A nanobody against a Gemmataceae TNase-like protein

The target was a TNase-like domain-containing protein from Gemmataceae.

Target sequence: MIPLLYVFALCTAIDGDTLRCGDERVRLARIDSVERGQPGFQEAKDAMRLMIEGKEVRCYVRKREKYGRLLGECGTAETPSLSDAMLDRGLAEPYRGKP

Starting nanobody, numbered sequentially along the chain: DVQLVESGGGLVQAGGSLRLSCAASGFTFGSYAMYWGRQAPGKGREWVSGINSNGDNTAYASSVKGRFTISRDNAKNTLYLQMNNLKPEDTALYYCVKVVLTFDDDGNIVAEKEYWGQGTQVTVSS

The predicted pose of the binder on its target:
Amino acid sequence: MIPLLYVFALCTAIDGDTLRCGDERVRLARIDSVERGQPGFQEAKDAMRLMIEGKEVRCYVRKREKYGRLLGECGTAETPSLSDAMLDRGLAEPYRGKP
Amino acid sequence: DVQLVESGGGLVQAGGSLRLSCAASGFTFGSYAMYWGRQAPGKGREWVSGINSNGDNTAYASSVKGRFTISRDNAKNTLYLQMNNLKPEDTALYYCVKVVLTFDDDGNIVAEKEYWGQGTQVTVSS
Repeated sequence: MIPLLYVFALCTAIDGDTLRCGDERVRLARIDSVERGQPGFQEAKDAMRLMIEGKEVRCYVRKREKYGRLLGECGTAETPSLSDAMLDRGLAEPYRGKP
Repeated sequence: DVQLVESGGGLVQAGGSLRLSCAASGFTFGSYAMYWGRQAPGKGREWVSGINSNGDNTAYASSVKGRFTISRDNAKNTLYLQMNNLKPEDTALYYCVKVVLTFDDDGNIVAEKEYWGQGTQVTVSS
């Protein structure tokens, strides 16, 4: 499946693996970050926010999930892979399910 | 050789409409997602819209959503952009874009190469 590029001017972090970009939510398919209520949740969310805040975010989206969330991989000019950055920082684990 | 030739630009008053076309050759058009980009005077290139290979999924920049419609005719190797309710801020050189992705064995994107046409000028007067 060939992914479709989305480019967003304004994104915020919902958590360490999910972004809100305008009307869209984008889930980073390769990683699984800590859930709300677990140790490290705010650290992961803050790390994501700092990487994307005020920057153009480019996402290659392979599908829209049943309830409208986009599933893909995203980056910025400074951080070409947000998933790799979160993994390298120890703020997420590789996603173990089927993407 | 990949060739992307845009046409249909022009001078139009605010509120007007234009339809851009991109004639593609040198590759199997129906196998690739295609995009429109633009560049306003003195600014960087801006992504505008994208469409997947079979045409059933489209994406738009928030600034053009609801006003612009991307489409393709794979039998004619042609990409289109219908632009309605044009605004002065839509003034730009509009480009047809092909993006080629390279994947590793795990399915991760490890490289991308962009092919841009020569562009067609759209000028929207206030």

All structures and binding effects here were computed, and would need confirming by experiment.

We began with Ile51Ala and Ala59Met in the binder's CDR2, and Phe103Tyr in CDR3. Ile51 grazed target Leu4, Ala59 lay against target Tyr6, and Phe103 rested on target Pro3. Assessed for binding, the variant was predicted to hold the target far less strongly than the starting design, our template. No reliable pose emerged, so contacts could not explain why.

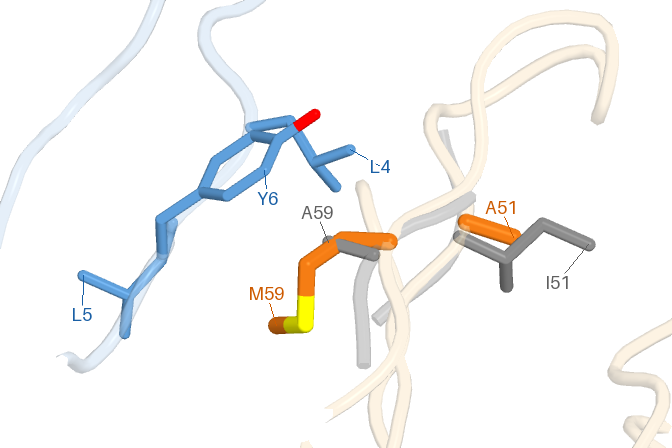
Ala59Met and Ile51Ala near target Leu4, Leu5 and Tyr6, with old side chains gray, new ones orange and target residues blue. The close-ups each come from a single predicted structure, whose polar contacts are dashed; only those that persist from model to model count as bonds in the text.

Round two paired Phe103Tyr, over target Pro3, with Ala33Gly in CDR1, where alanine brushed target Leu4. The computed result was a regression from the template. Gly33 made no lasting contact and Tyr103 only skimmed target Ile2 and Pro3, so looser packing may have been responsible.

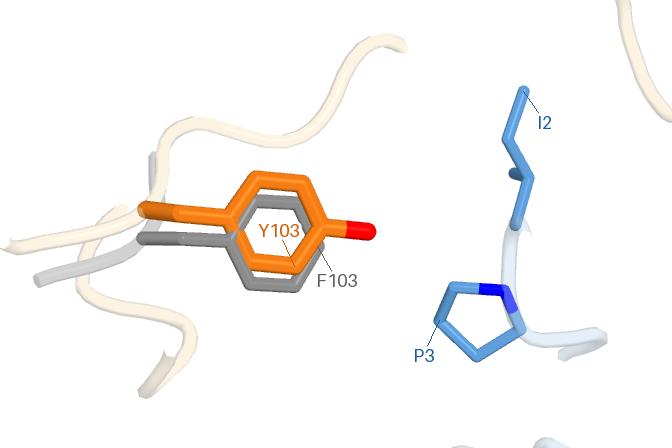
Phe103Tyr beside target Ile2 and Pro3.

Next came Ile51Val, Asn57Arg and Leu101Ile. Ile51 and Asn57 of CDR2 lightly touched target Leu4, while Leu101 of CDR3 packed against target Pro3 and Tyr60. In their presence, predicted binding appeared greatly diminished. The model found no convincing placement, leaving the cause open.

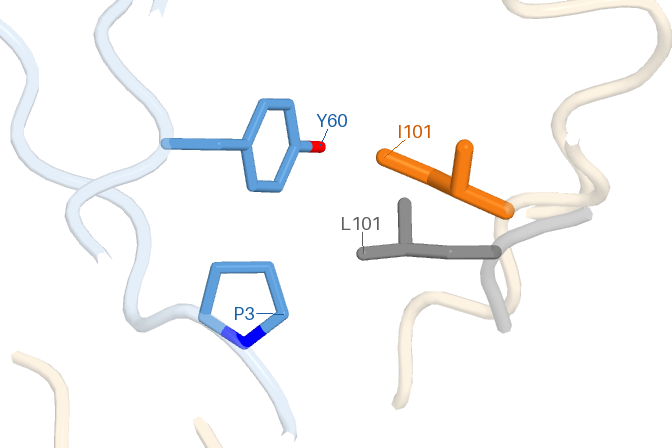
Leu101Ile near target Pro3 and Tyr60, with the variant laid onto the template's pose.

Round four tried Gly55Asn and Asn57Met in CDR2, with Val99Leu in CDR3. Gly55 had no stable contact, Asn57 grazed target Leu4, and Val99 grazed target Tyr60. Introduced together, these substitutions improved predicted binding, and all three entered the template. Met57 nestled against target Tyr6, Val61 and Lys63, Leu99 reached target Leu5, and the binder's Thr58 gained a backbone hydrogen bond to target Tyr6. Asn55 stayed uninvolved. The longer hydrophobic side chains probably covered nonpolar surface their predecessors had missed, though neither was tested alone.

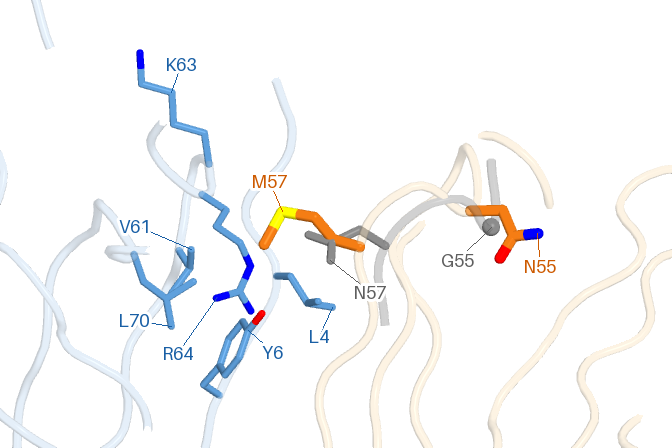
Asn57Met and Gly55Asn with target Leu4, Tyr6, Val61 and Lys63.

Round five changed CDR3 with Leu99Phe, Phe103Ile and Ile109Met, whose original residues sat on target Leu5, Pro3 and Tyr60 respectively. This variant was expected to bind much less strongly than the template. Phe99 kept its partner and Met109 added target Pro3, but Ile103 lost touch and Leu101 left that proline. The binder's Glu112 also lost its salt bridge to target Arg58 and hydrogen bond to target Tyr60, suggesting that repacking the loop had disturbed a polar anchor.

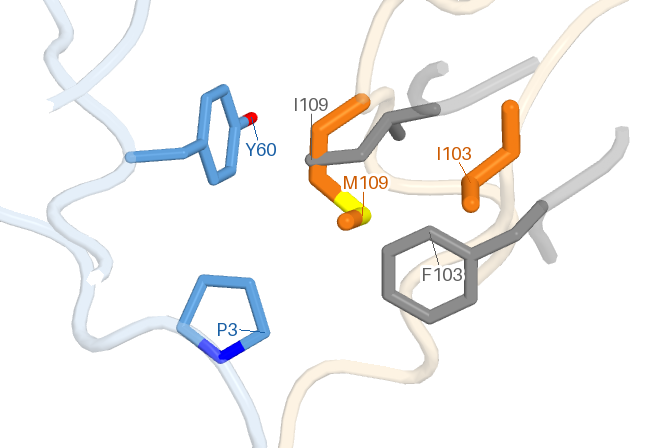
Ile109Met and Phe103Ile near target Pro3 and Tyr60.

Round six combined Tyr32Ser, at a CDR1 position without steady contact, and Glu112Phe, replacing the CDR3 glutamate bonded to target Arg58 and Tyr60. The prediction was a large step back. Neither new residue engaged the target, and Met57 slipped off target Lys63. Phenylalanine cannot pair with arginine's charge as a carboxylate does, which offered the likeliest explanation.

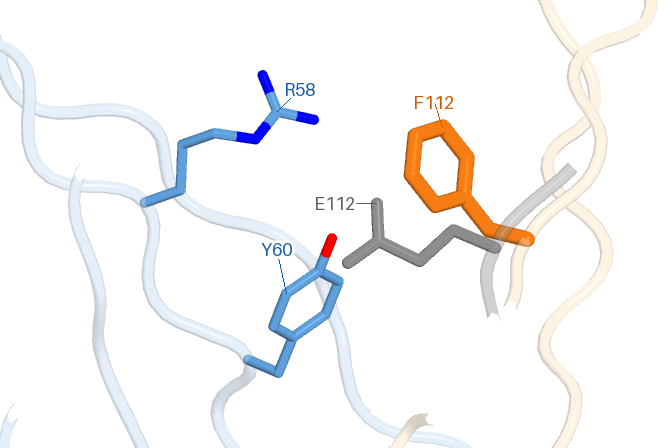
Glu112Phe beside target Arg58 and Tyr60.

We then had Ala59Ser, Leu99Ile and Leu101Ala. Ala59 contacted target Tyr6, Leu99 target Leu5, and Leu101 target Pro3 and Tyr60. With these in place, modelled binding appeared diminished. Ser59 added a hydrogen bond to the backbone of target Leu5, but Ile99 only brushed that leucine and Ala101 retained just target Tyr60. Thinner packing may have outweighed the new bond.

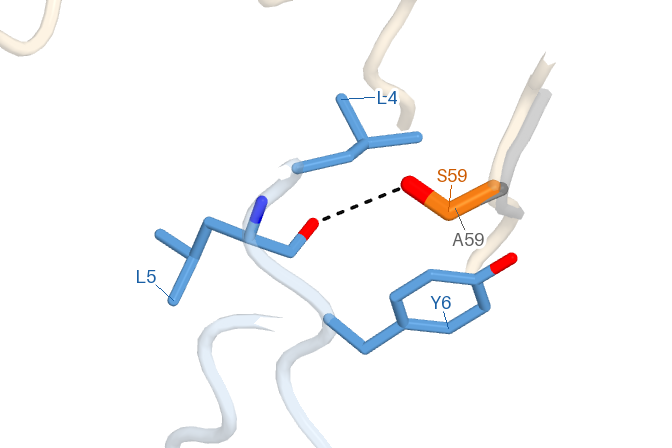
Ala59Ser near target Leu4, Leu5 and Tyr6.

Round eight brought Ser31Gly, Tyr35Phe and Ile51Tyr. Ser31 skimmed target Ile2 and Ile51 target Leu4, while Tyr35 of CDR1 packed against target Leu4 and Leu5 and hydrogen-bonded to the latter's backbone. The set severely impaired predicted binding. Gly31 and Tyr51 remained peripheral, and Phe35 kept only the Leu5 packing. The missing hydroxyl seemed costly, even though the binder's Asn52 gained a hydrogen bond to the backbone of target Ile2.

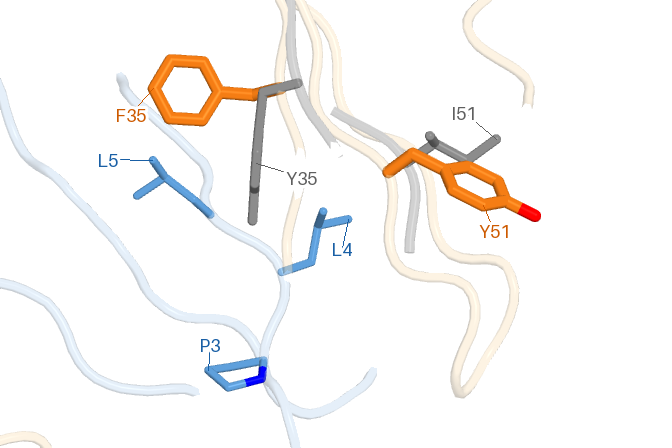
Tyr35Phe and Ile51Tyr near target Pro3, Leu4 and Leu5.

Round nine tested Tyr35Arg, Gly50Gln and Phe103Thr. Tyr35 held target Leu4 and Leu5, Gly50 of CDR2 grazed target Leu4, and Phe103 covered target Pro3. The variant was computed to bind far more weakly than the template, and had no dependable pose. Three polar replacements plausibly suited this greasy stretch poorly.

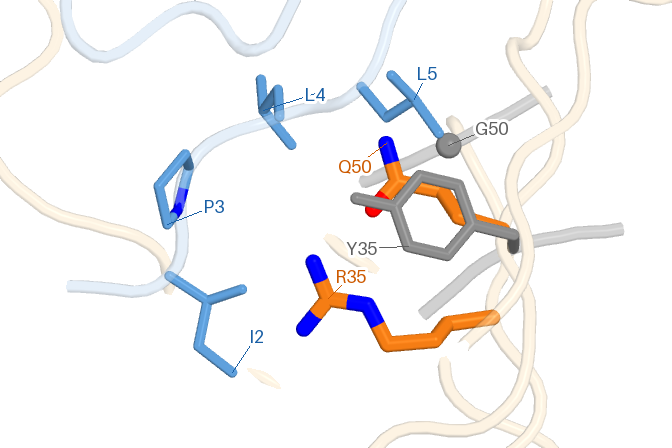
Tyr35Arg and Gly50Gln by target Ile2, Pro3, Leu4 and Leu5.

Round ten made conservative CDR3 substitutions: Leu101Ile, Ile109Leu and Glu114Asp. Leu101 touched target Pro3 and Tyr60, Ile109 touched that same tyrosine, and Glu114 formed a salt bridge with target Arg58. The calculation showed essentially no change, and the template stayed. Both hydrophobic replacements still met target Tyr60, while Ile101 left target Pro3 and the shorter Asp114 lost its bridge. Those two contacts therefore looked dispensable.

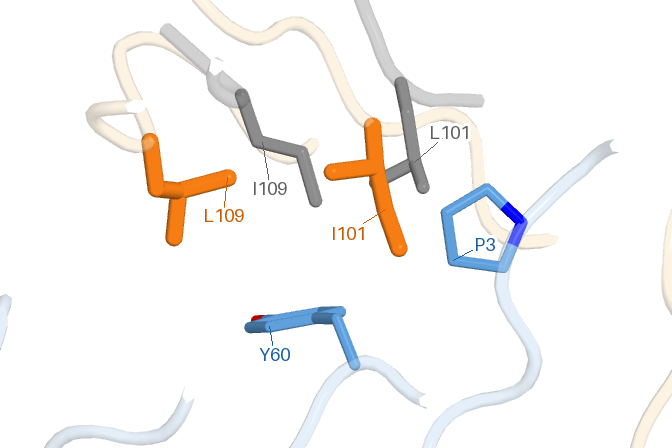
Leu101Ile and Ile109Leu with target Pro3 and Tyr60.

Next were Ala33Trp, Met57Ile and Glu112Phe. Ala33 brushed target Pro3 and Leu4, Met57 lay across target Tyr6, Val61 and Lys63, and Glu112 bonded to target Arg58 and Tyr60. In their presence, predicted binding fell sharply. No trustworthy pose was available, although the missing carboxylate echoed round six.

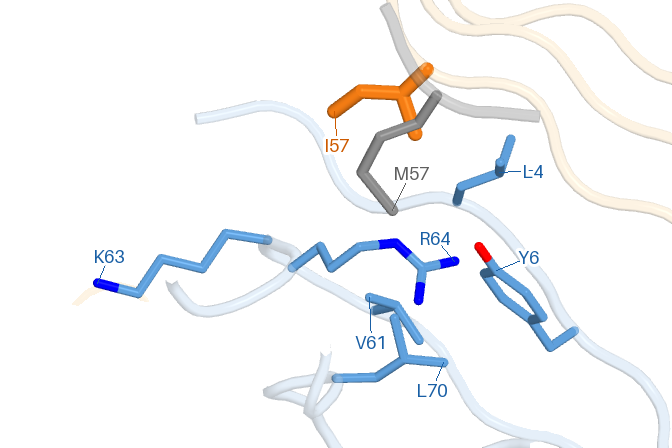
Met57Ile among target Leu4, Tyr6, Val61 and Lys63.

Round twelve joined Asn52Asp, at a CDR2 residue grazing target Leu4, with Phe103Leu, over target Pro3. The pair greatly impaired modelled binding. The complex was too uncertain to interpret, but a charge beside leucine or the loss of a ring against proline could each have hurt.

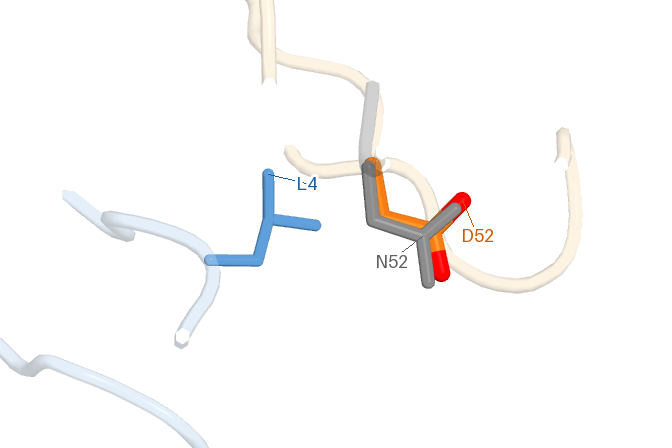
Asn52Asp beside target Leu4.

Round thirteen introduced Tyr35Phe, Gly50Trp and Leu101Phe. Tyr35 gripped target Leu4 and Leu5, Gly50 just reached target Leu4, and Leu101 met target Pro3 and Tyr60. This variant was predicted to bind much less strongly than the template. It lacked a credible pose, so crowding by the added rings and the absent hydroxyl remained conjectures.

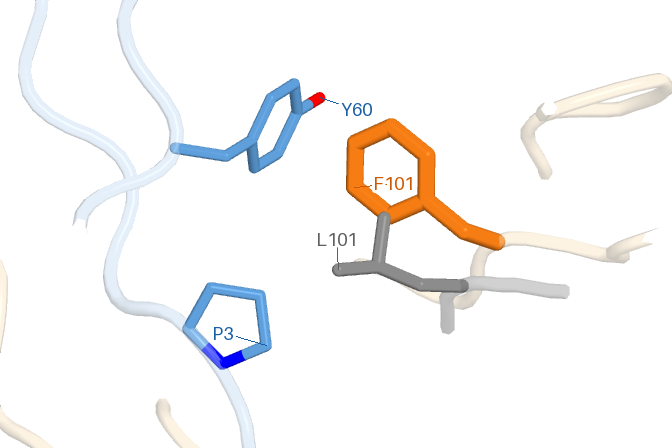
Leu101Phe near target Pro3 and Tyr60, with the variant overlaid on the template's pose.

Round fourteen took Leu101Pro and Asn108Lys in CDR3. Leu101 rested on target Pro3 and Tyr60, and Asn108 by then only skimmed target Arg30. The computed result was an improvement, and both substitutions joined the template. Pro101 retained target Tyr60, while Lys108 packed against target Asp84, in a helix, and formed a salt bridge with it. The binder's Asp106 gained a backbone hydrogen bond to target Arg30, and Glu114 let go of target Arg58. The new charge pair, perhaps with a loop stiffened by proline, could explain the gain.

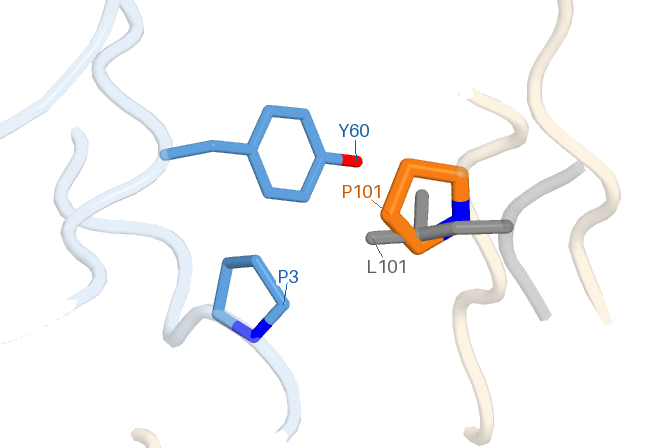
Leu101Pro beside target Pro3 and Tyr60.

Then came Ser53Gly in CDR2 and Val100Thr in CDR3, where neither original residue had a lasting target contact. Predicted binding appeared about the same, and neither was kept. The replacements also stayed clear of the target, which probably explained the indifference.

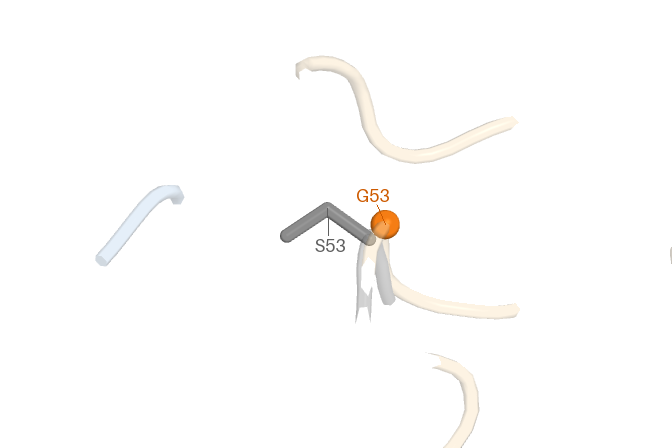
Ser53Gly, with no target residue close enough to draw.

Round seventeen's numbering aside, the next set was Ile51His, Ser53Gly and Phe103Tyr. Ile51 grazed target Leu4, Ser53 had no steady partner, and Phe103 now lay against target Pro3 and Tyr60. Together they improved predicted binding and were carried forward. His51 still brushed target Leu4, Gly53 lightly touched target Ile2, and Tyr103 kept only target Pro3, while Leu99 eased off target Tyr60. These contacts did not explain the gain. Phe103Tyr had appeared in two losing variants, so its effect may have depended on context.

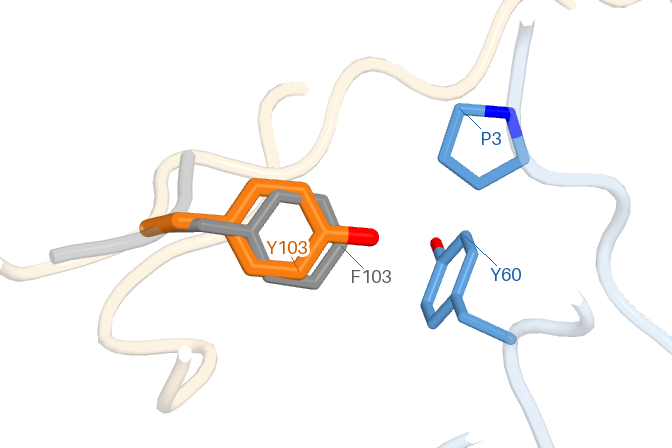
Phe103Tyr with target Pro3 and Tyr60.

Round seventeen combined Tyr35Phe, Asn54Glu and Leu99Ile. Tyr35 packed against target Leu4 and Leu5 and bonded to the Leu5 backbone, Asn54 of CDR2 skimmed target Met1 and Ile2, and Leu99 now only brushed target Leu5 and Tyr60. The variant was expected to bind far less strongly than the template. Glu54 made no stable contact, Ile99 remained marginal, and Glu114 regained target Arg58. Phe35 kept the packing but lacked the hydrogen bond, again implicating the hydroxyl.

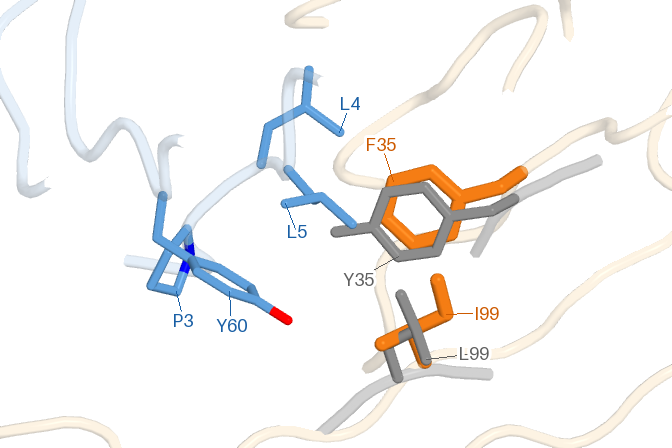
Tyr35Phe and Leu99Ile near target Pro3, Leu4, Leu5 and Tyr60.

The best design was thus the one from round sixteen, carrying Ile51His, Ser53Gly, Gly55Asn, Asn57Met, Val99Leu, Leu101Pro, Phe103Tyr and Asn108Lys. It was predicted to bind far better than the starting nanobody, with a confidently modelled interface.

Final sequence: DVQLVESGGGLVQAGGSLRLSCAASGFTFGSYAMYWGRQAPGKGREWVSGHNGNNDMTAYASSVKGRFTISRDNAKNTLYLQMNNLKPEDTALYYCVKLVPTYDDDGKIVAEKEYWGQGTQVTVSS

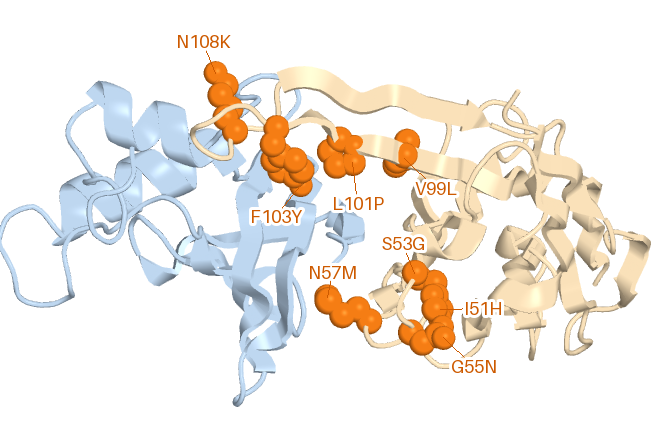
The final complex, with the target pale blue, the binder pale orange, and side chains that differ from the start as orange spheres.

The predictions favored a binder that covered the target's hydrophobic stretch from Ile2 to Val7 while hydrogen-bonding to its backbone. Binder Tyr35 and framework Trp47 did both at target Leu5, as did Asn52 at target Ile2. Flexible, nonpolar Met57 spanned target Leu4, Tyr6, Val61 and Lys63, with Thr58 and small Ala59 also engaging target Tyr6.

In CDR3, they favored an aromatic ring at 103 against target Pro3, and nonpolar residues at 101 and 109 against target Tyr60. Around that packing, they favored complementary charges, with Glu112 facing target Arg58 and Lys108 facing target Asp84.

Every variant that replaced the binder's Tyr35 or Glu112, enlarged Gly50, or removed the ring at 103 fared far worse in prediction. Those substitutions always came with others, but they were the clearest ones to avoid.